# Shaping a nanobody against a Sel1 repeat family protein

A lone tryptophan sits on a helix of the target, a Sel1 repeat family protein, in a site that mixes hydrophobic side chains with positively charged arginines. The binder is a nanobody, a single antibody domain with three binding loops, CDR1 to CDR3. All structures and outcomes here come from computational prediction rather than measurement.

Target sequence: MKFRSVSNPVTSTSHGVTPPKRISMRVAEWLLDSPRLGDSPSVKHLAGRLLKQPAREGVVAAQSRLGQLMCRECGNARDRRIGQDLLRQAARAGDDRARRALGEIEG

Starting nanobody: QLQLVESGGGLVQAGGSMRLSCAASGSVTSFLDGWHRQAPGKQRELVAAILYDRTIYDDSVKGRFTISRDNTKNTVYLQMNSLKVEDTAVYYCARILLGPYAPEYWGQGTQVTVSS

Predicted starting complex, target first:
Amino acid sequence: MKFRSVSNPVTSTSHGVTPPKRISMRVAEWLLDSPRLGDSPSVKHLAGRLLKQPAREGVVAAQSRLGQLMCRECGNARDRRIGQDLLRQAARAGDDRARRALGEIEG
Amino acid sequence: QLQLVESGGGLVQAGGSMRLSCAASGSVTSFLDGWHRQAPGKQRELVAAILYDRTIYDDSVKGRFTISRDNTKNTVYLQMNSLKVEDTAVYYCARILLGPYAPEYWGQGTQVTVSS
Repeated sequence: MKFRSVSNPVTSTSHGVTPPKRISMRVAEWLLDSPRLGDSPSVKHLAGRLLKQPAREGVVAAQSRLGQLMCRECGNARDRRIGQDLLRQAARAGDDRARRALGEIEG
Repeated sequence: QLQLVESGGGLVQAGGSMRLSCAASGSVTSFLDGWHRQAPGKQRELVAAILYDRTIYDDSVKGRFTISRDNTKNTVYLQMNSLKVEDTAVYYCARILLGPYAPEYWGQGTQVTVSS
């Protein structure tokens, strides 16, 4: 499973206001939380694609879920580093799942 | 290569109903279908989606709109009831194939206009 890299997240949250969840975020969560479908590589790839725009726009839950997917599901070091950066962004914003996921990766 | 063609749009009075259809060409097995809309000057937004027997709706249309699919006709539908002026938009169907790369396909859109 491959994800395209997030091109430039550094300045995406300069306004300091987290926008409401996008419908694409709701669809991605709906897919990933399915008991039978959420473990499918095809469904994970689709969910990752749906999470890219909300994550670029600063939606913390999207950064956390996309970061976890990129760290666990990618087969290359570049995507893993991008996933870790997304998890760090989400953890700084207070996301507990991102904090725990970073603890498991970084030790 | 896959083509999606929307039909069924037009002018309708507030409180009325309308059914949109999206006919797909080609043979595919696993896909996510969705209806999206774009009002003038606004961003395109997902209205409803269906994968197998599971559906999801935007909060603004829950209880009023129903997405369904007829695999024998390779067609996805959007039943729109209790229409409001705020539902006025160009409606697009989209299909995303499950699998590597997850390619996505869009129709050309159909105008829905709700008059007060």

Residues are numbered sequentially along each chain, not by an antibody scheme. At the start, the binder's CDR2 lies against target R26, V27, W30 and L37, while its CDR3 meets target S42, L46 and R49. Each trial mutates the working design, the best nanobody so far.

## Trial 1: D58G/G99M/Y101T

Binder D58, in CDR2, rests against target I23. In CDR3, the backbones of G99 and Y101 hydrogen-bond to target S42 and R49, respectively. What does D58G/G99M/Y101T do?

Result: A large predicted loss, and the starting nanobody remains the working design. The variant cannot be placed reliably on the target, so its contacts are unknown. Glycine allows backbone shapes that methionine disfavors, which may matter at position 99.

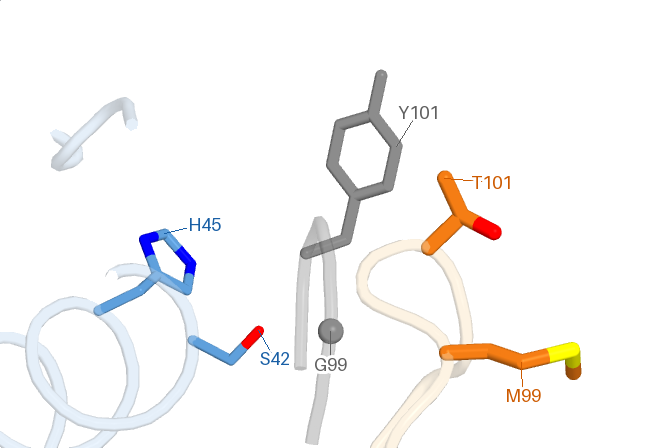
G99M/Y101T near target S42 and H45, with old side chains in gray, new ones in orange and target residues in blue. Here and below, any dashes link polar atoms that lie close in one sampled model; only those that persist from model to model count as bonds in the text.

## Trial 2: R54P/D58S/G99S

Binder R54, in CDR2, lies on target W30 and hydrogen-bonds to target S34, while D58 and G99 meet target I23 and S42. How does R54P/D58S/G99S fare?

Result: Computed binding goes down sharply, and no dependable complex emerges. Proline has neither arginine's reach nor its hydrogen-bond donors, though either serine could also contribute. The working design stands.

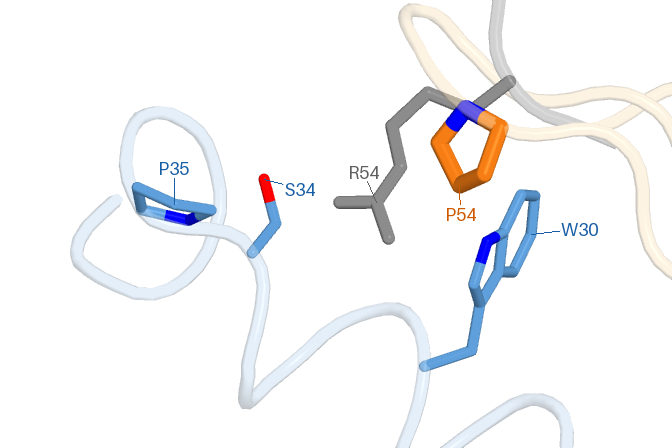
R54P beside target W30, S34 and P35.

## Trial 3: L51A/A102G

Binder L51, in CDR2, grazes target W30, L31 and L37, and the backbone of A102, in CDR3, bonds to target R49. What happens when L51A/A102G trims both side chains?

Result: This is a much poorer predicted binder, with no clear placement, and it is set aside. Alanine may leave a gap beside the hydrophobic patch and glycine may loosen CDR3, but the effects cannot be separated.

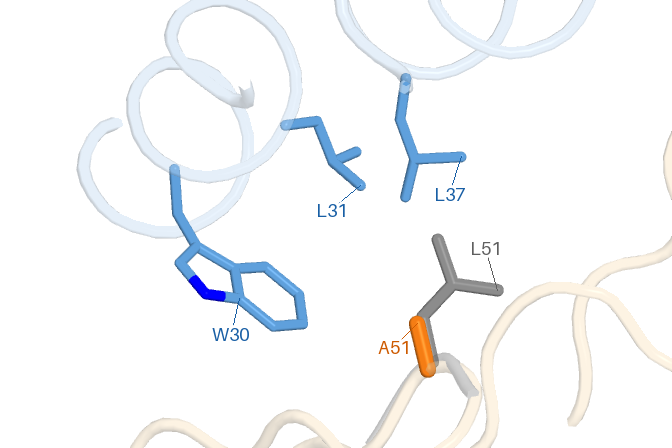
L51A facing target W30, L31 and L37.

## Trial 4: L51I/L98M/Y101T

Binder L51 skims the patch around target W30, and L98, in CDR3, brushes target S42, V43 and L46. The backbone of binder Y101 bonds to target R49. What follows from L51I/L98M/Y101T?

Result: The predicted loss is large, and nothing is kept. With the complex uncertain, contacts offer no explanation. Isoleucine and threonine both branch next to the backbone, which could alter the loops' shapes.

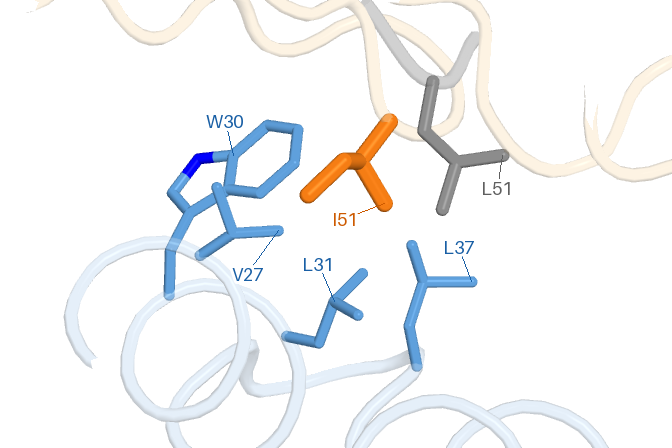
L51I among target V27, W30, L31 and L37.

## Trial 5: A49L/T55P

In CDR2, binder A49 has no consistent target partner, and T55 only just reaches target W30. How does A49L/T55P affect the design?

Result: Computed binding goes far down, leaving the working design as it is. No trustworthy arrangement is found. Leucine's bulk or proline's rigidity might distort CDR2, since residues with little target contact can still support their neighbors.

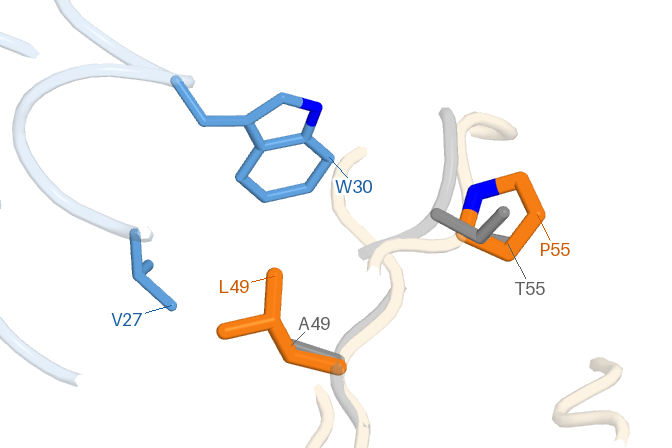
A49L/T55P with target V27 and W30.

## Trial 6: G99E/Y101W/A102Q

Binder G99 bonds to target S42, and Y101 and A102 to target R49, all through the CDR3 backbone. What comes of the larger side chains in G99E/Y101W/A102Q?

Result: A predicted loss, so the mutations are dropped. Glutamate might seem suited to an arginine-bearing site, but the variant has no reliable position in which to judge that. Added bulk may hinder the backbone's approach.

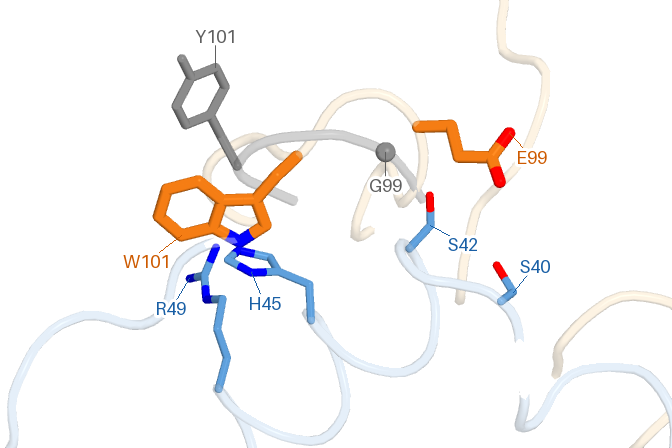
G99E/Y101W near target S40, S42, H45 and R49.

## Trial 7: L51A/I56A/A102D

Binder I56, in CDR2, nestles against target R26, V27 and W30, with binder L51 in light contact nearby. The backbone of binder A102 bonds to target R49. Where does L51A/I56A/A102D lead?

Result: The variant is a poorer predicted binder and is not kept. Its contacts are unresolved. The two alanines remove hydrophobic surface near target W30, a plausible cost that any attraction between aspartate and target R49 may not repay.

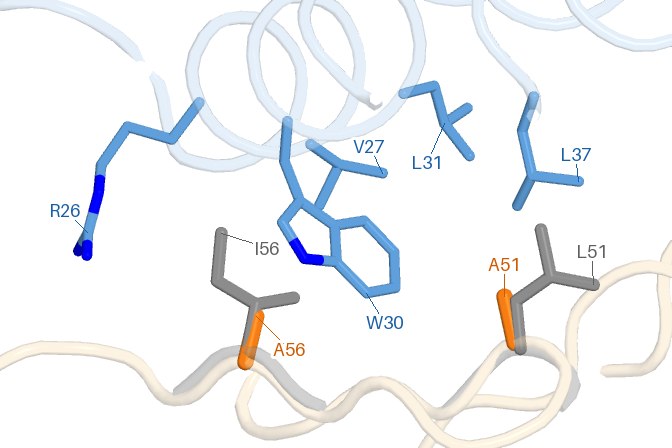
L51A/I56A opposite target R26, V27, W30, L31 and L37.

## Trial 8: A49N/R54W/P103A

Binder A49 lacks a steady partner, R54 meets target W30 and S34, and P103, in CDR3, lightly touches target R49. What is the effect of A49N/R54W/P103A?

Result: Computed binding goes down, with no convincing complex, and the working design holds. Tryptophan's rigid rings may fit less easily than arginine's flexible chain, or the other mutations may unsettle the loops.

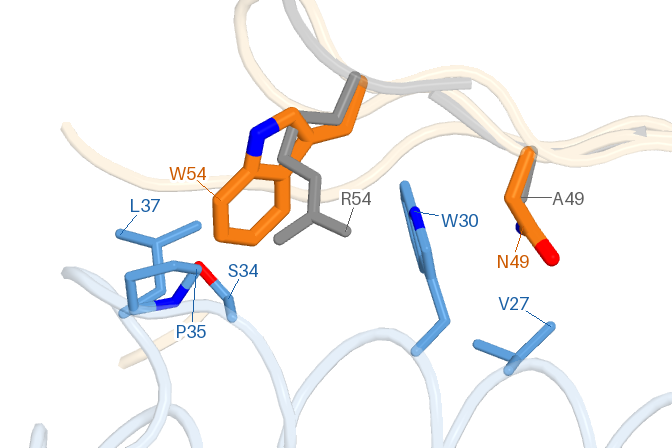
A49N/R54W alongside target V27, W30, S34, P35 and L37.

## Trial 9: Y52L/R54K/L98K

Binder Y52, in CDR2, leans on target L37, R54 meets target W30 and S34, and L98 skims target S42, V43 and L46. How does Y52L/R54K/L98K compare?

Result: A predicted loss, with the binder's position in doubt, and the set is discarded. Losing the aromatic ring at 52 could be costly, as could putting a charge near hydrophobic target V43 and L46.

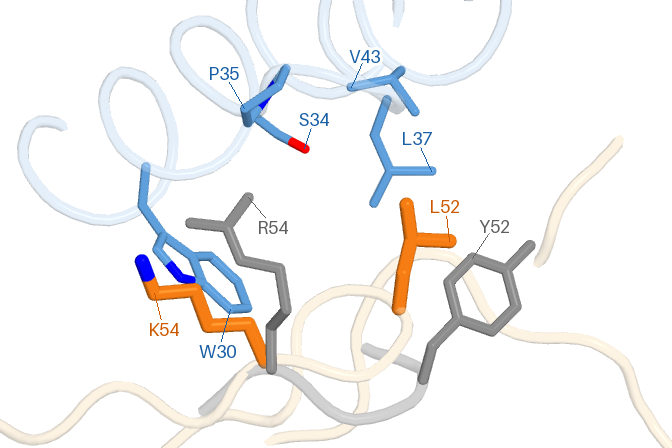
Y52L/R54K with target W30, S34, P35, L37 and V43.

## Trial 10: Y57R/I96L/L98M

The backbone of binder Y57, in CDR2, hydrogen-bonds to target R26. In CDR3, I96 presses on target L46, which binder L98 also grazes. What does Y57R/I96L/L98M bring?

Result: A far poorer predicted binder that cannot be positioned with confidence, so the starting sequence stays. Reshaping two hydrophobic side chains beside target L46 may spoil their fit, though the new arginine's share is unknown.

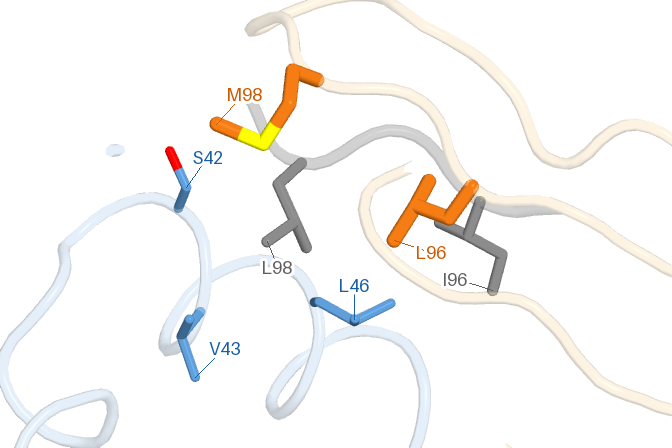
I96L/L98M near target S42, V43 and L46.

## Trial 11: L97P/Y101L/A102G

In CDR3, binder L97 makes no lasting target contact, while Y101 and A102 both offer backbone hydrogen bonds to target R49. What happens with L97P/Y101L/A102G?

Result: A large predicted gain, and this becomes the working design. The backbones of P97 and G102 bond to target R49, which L101 only brushes. The nanobody shifts, bringing its CDR1 residue L32 onto target V27 and L31, and its framework H36 onto target I23. In exchange, binder L46 leaves target I23, I56 leaves target V27, and Y57 loses its bond to target R26.

Proline restricts the backbone and glycine permits unusual turns, so together they may shape CDR3 around target R49. No single mutation can take the credit, and A102G is also part of the predicted loss in trial 3.

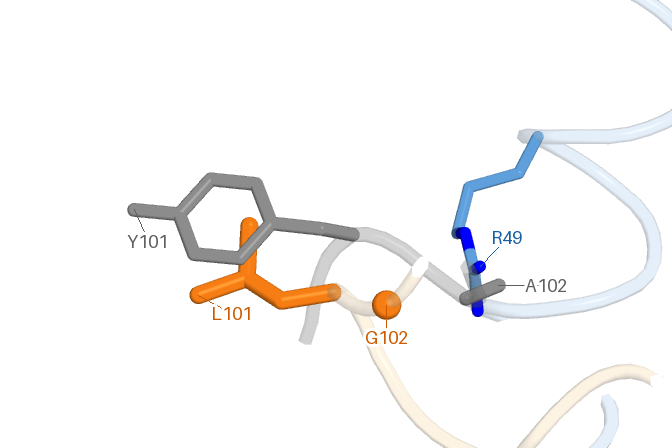
Y101L/A102G beside target R49.

## Trial 12: L101W/P103I

In the working design's CDR3, L101 and P103 each make only glancing contact with target R49. How does the bulkier pair L101W/P103I perform?

Result: Computed binding goes down, and neither mutation is kept. Both new residues still only graze target R49. The nanobody shifts: its L32 trades target V27 and L31 for W30, its Q43 hydrogen-bonds to target R22, and its R44 settles on target P20, away from the like charge of target K21. The added bulk, or the missing proline, may pull the binder out of a better hydrophobic fit.

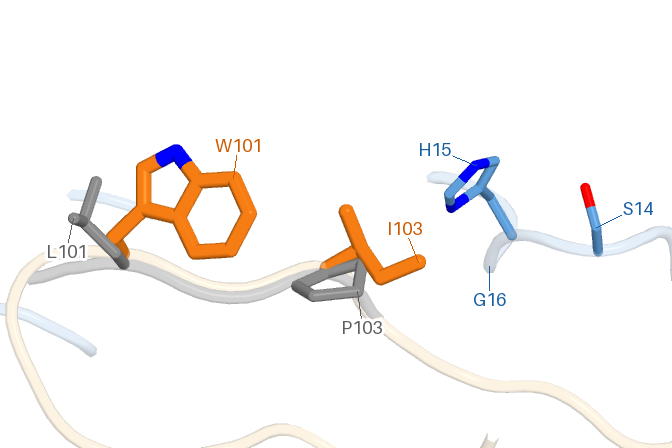
L101W/P103I with target S14, H15 and G16.

## Trial 13: R54K/I56M

Binder R54 now lies on target W30 and L37 and hydrogen-bonds to the backbone of target P35, close to the positive charge of target R36. Binder I56 also rests on target W30. What does R54K/I56M do in CDR2?

Result: A better predicted binder, which becomes the working design. K54 keeps both packing partners, loses the hydrogen bond and remains near target R36. M56 stays on target W30, and framework L46 of the binder gains contact with target S24.

These contacts do not clearly explain the gain, though two flexible, unbranched chains may settle more comfortably around the tryptophan. R54K also appears in the predicted loss of trial 9, so lysine cannot be called better on its own.

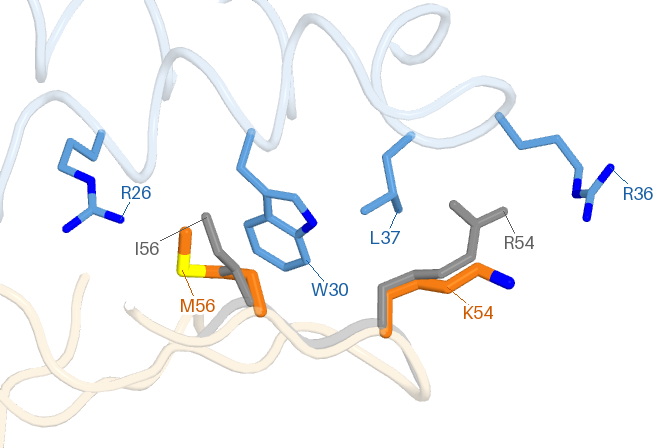
R54K/I56M among target R26, W30, R36 and L37.

## Trial 14: L51M/K54F

Binder L51 now sits against target L37, while K54 covers target W30 and L37 near R36. What follows when L51M/K54F lengthens one side chain and makes the other aromatic?

Result: The predicted loss is large, no credible complex forms, and the working design is retained. Removing the positive charge near target R36 is not enough to help this pair. As in trial 8, a ring at 54 may fit poorly, but methionine at 51 could equally be responsible.

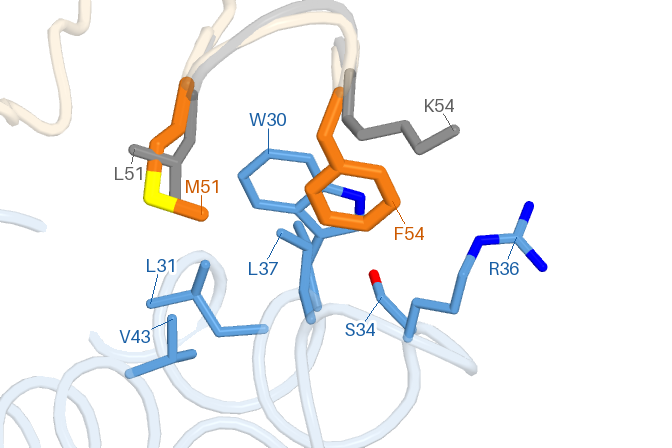
L51M/K54F near target W30, L31, S34, R36, L37 and V43.

## Trial 15: Y57R/G99N

Binder Y57 now just brushes target R26. The backbone of binder G99 hydrogen-bonds to the backbone of target S42 and also to target R49. How does Y57R/G99N turn out?

Result: Computed binding is about unchanged, and the working design stays. R57 has no steady partner, and N99 only skims target S42. Binder L32 loses target L31, and I96 and P97 lose their packing and hydrogen bond, respectively, with target R49. Meanwhile, binder L51 gains target L31, and L101 gains target H45 and L46. The new packing may offset the losses, which suggests that glycine at 99 is not indispensable.

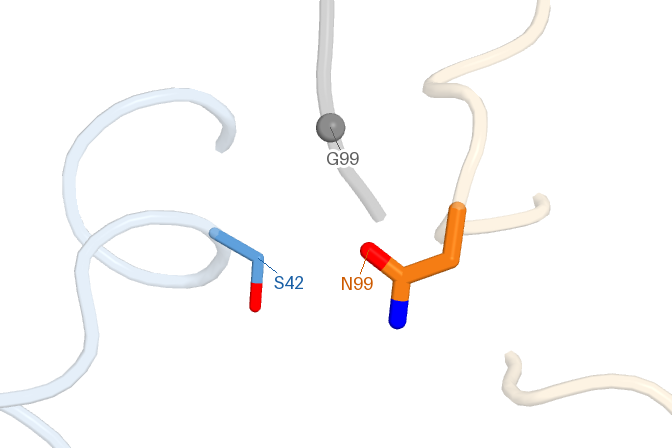
G99N next to target S42.

## Trial 16: R95A/P97A/P103L

In CDR3, binder R95 grazes target I23, the backbone of P97 bonds to target R49, and P103 lightly touches that same arginine. What is the effect of R95A/P97A/P103L?

Result: Computed binding goes down steeply, and the variant, whose placement is uncertain, is dropped. Replacing two prolines may relax the loop shape that presents backbone oxygens to target R49, although R95A could also matter.

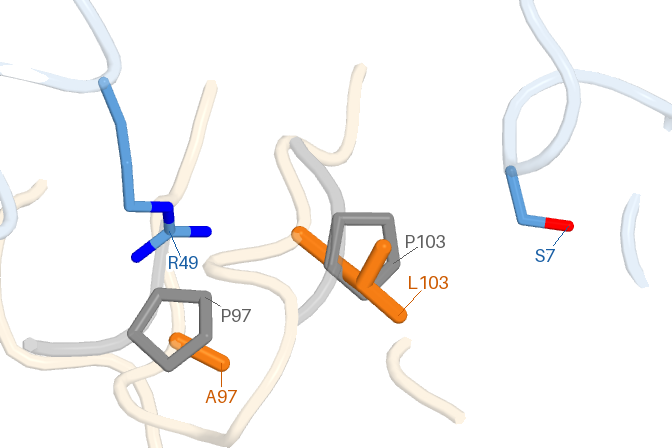
P97A/P103L with target S7 and R49.

## The final design and what the target wants

The best design comes from trial 13 and carries R54K/I56M/L97P/Y101L/A102G. It is a far better predicted binder than the start, with a confidently modelled interface.

Final nanobody: QLQLVESGGGLVQAGGSMRLSCAASGSVTSFLDGWHRQAPGKQRELVAAILYDKTMYDDSVKGRFTISRDNTKNTVYLQMNSLKVEDTAVYYCARIPLGPLGPEYWGQGTQVTVSS

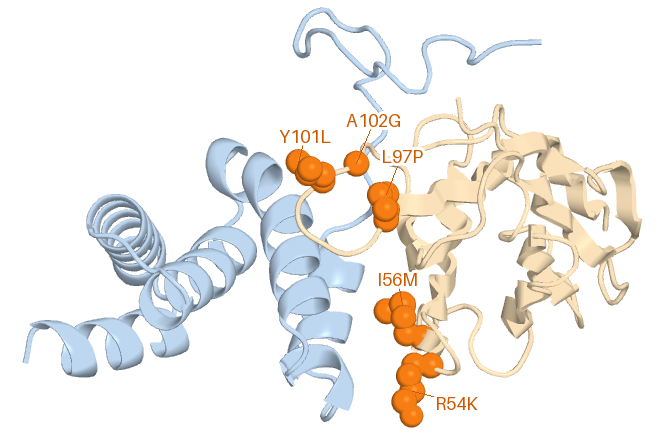
The whole final complex, with the target in pale blue, the binder in pale orange and side chains that differ from the start as orange spheres.

The predictions favor hydrophobic cover for the target's helices. Binder K54 and M56 lay long, flexible chains on target W30, while L51, Y52 and K54 meet target L37. Binder L32 spans target V27, L31 and L46, and aliphatic I96 and L98 join it on that last leucine.

At target R49, they favor a CDR3 that offers backbone hydrogen bonds, here from proline at 97 and glycines at 99 and 102. Elsewhere, acidic binder D58 forms a salt bridge with target R26, and binder H36, A94, I96, E104 and W106 gather around target I23 in a loop. Most of that cluster is untested by mutation.

Every trial changes several residues, so the cautions apply to combinations. The predictions disfavor sets that replace binder L51 or P103, put proline or an aromatic ring at 54, or put tryptophan at 101. They favor keeping flexible packing around the target's tryptophan and a loop shaped by proline and glycine around target R49.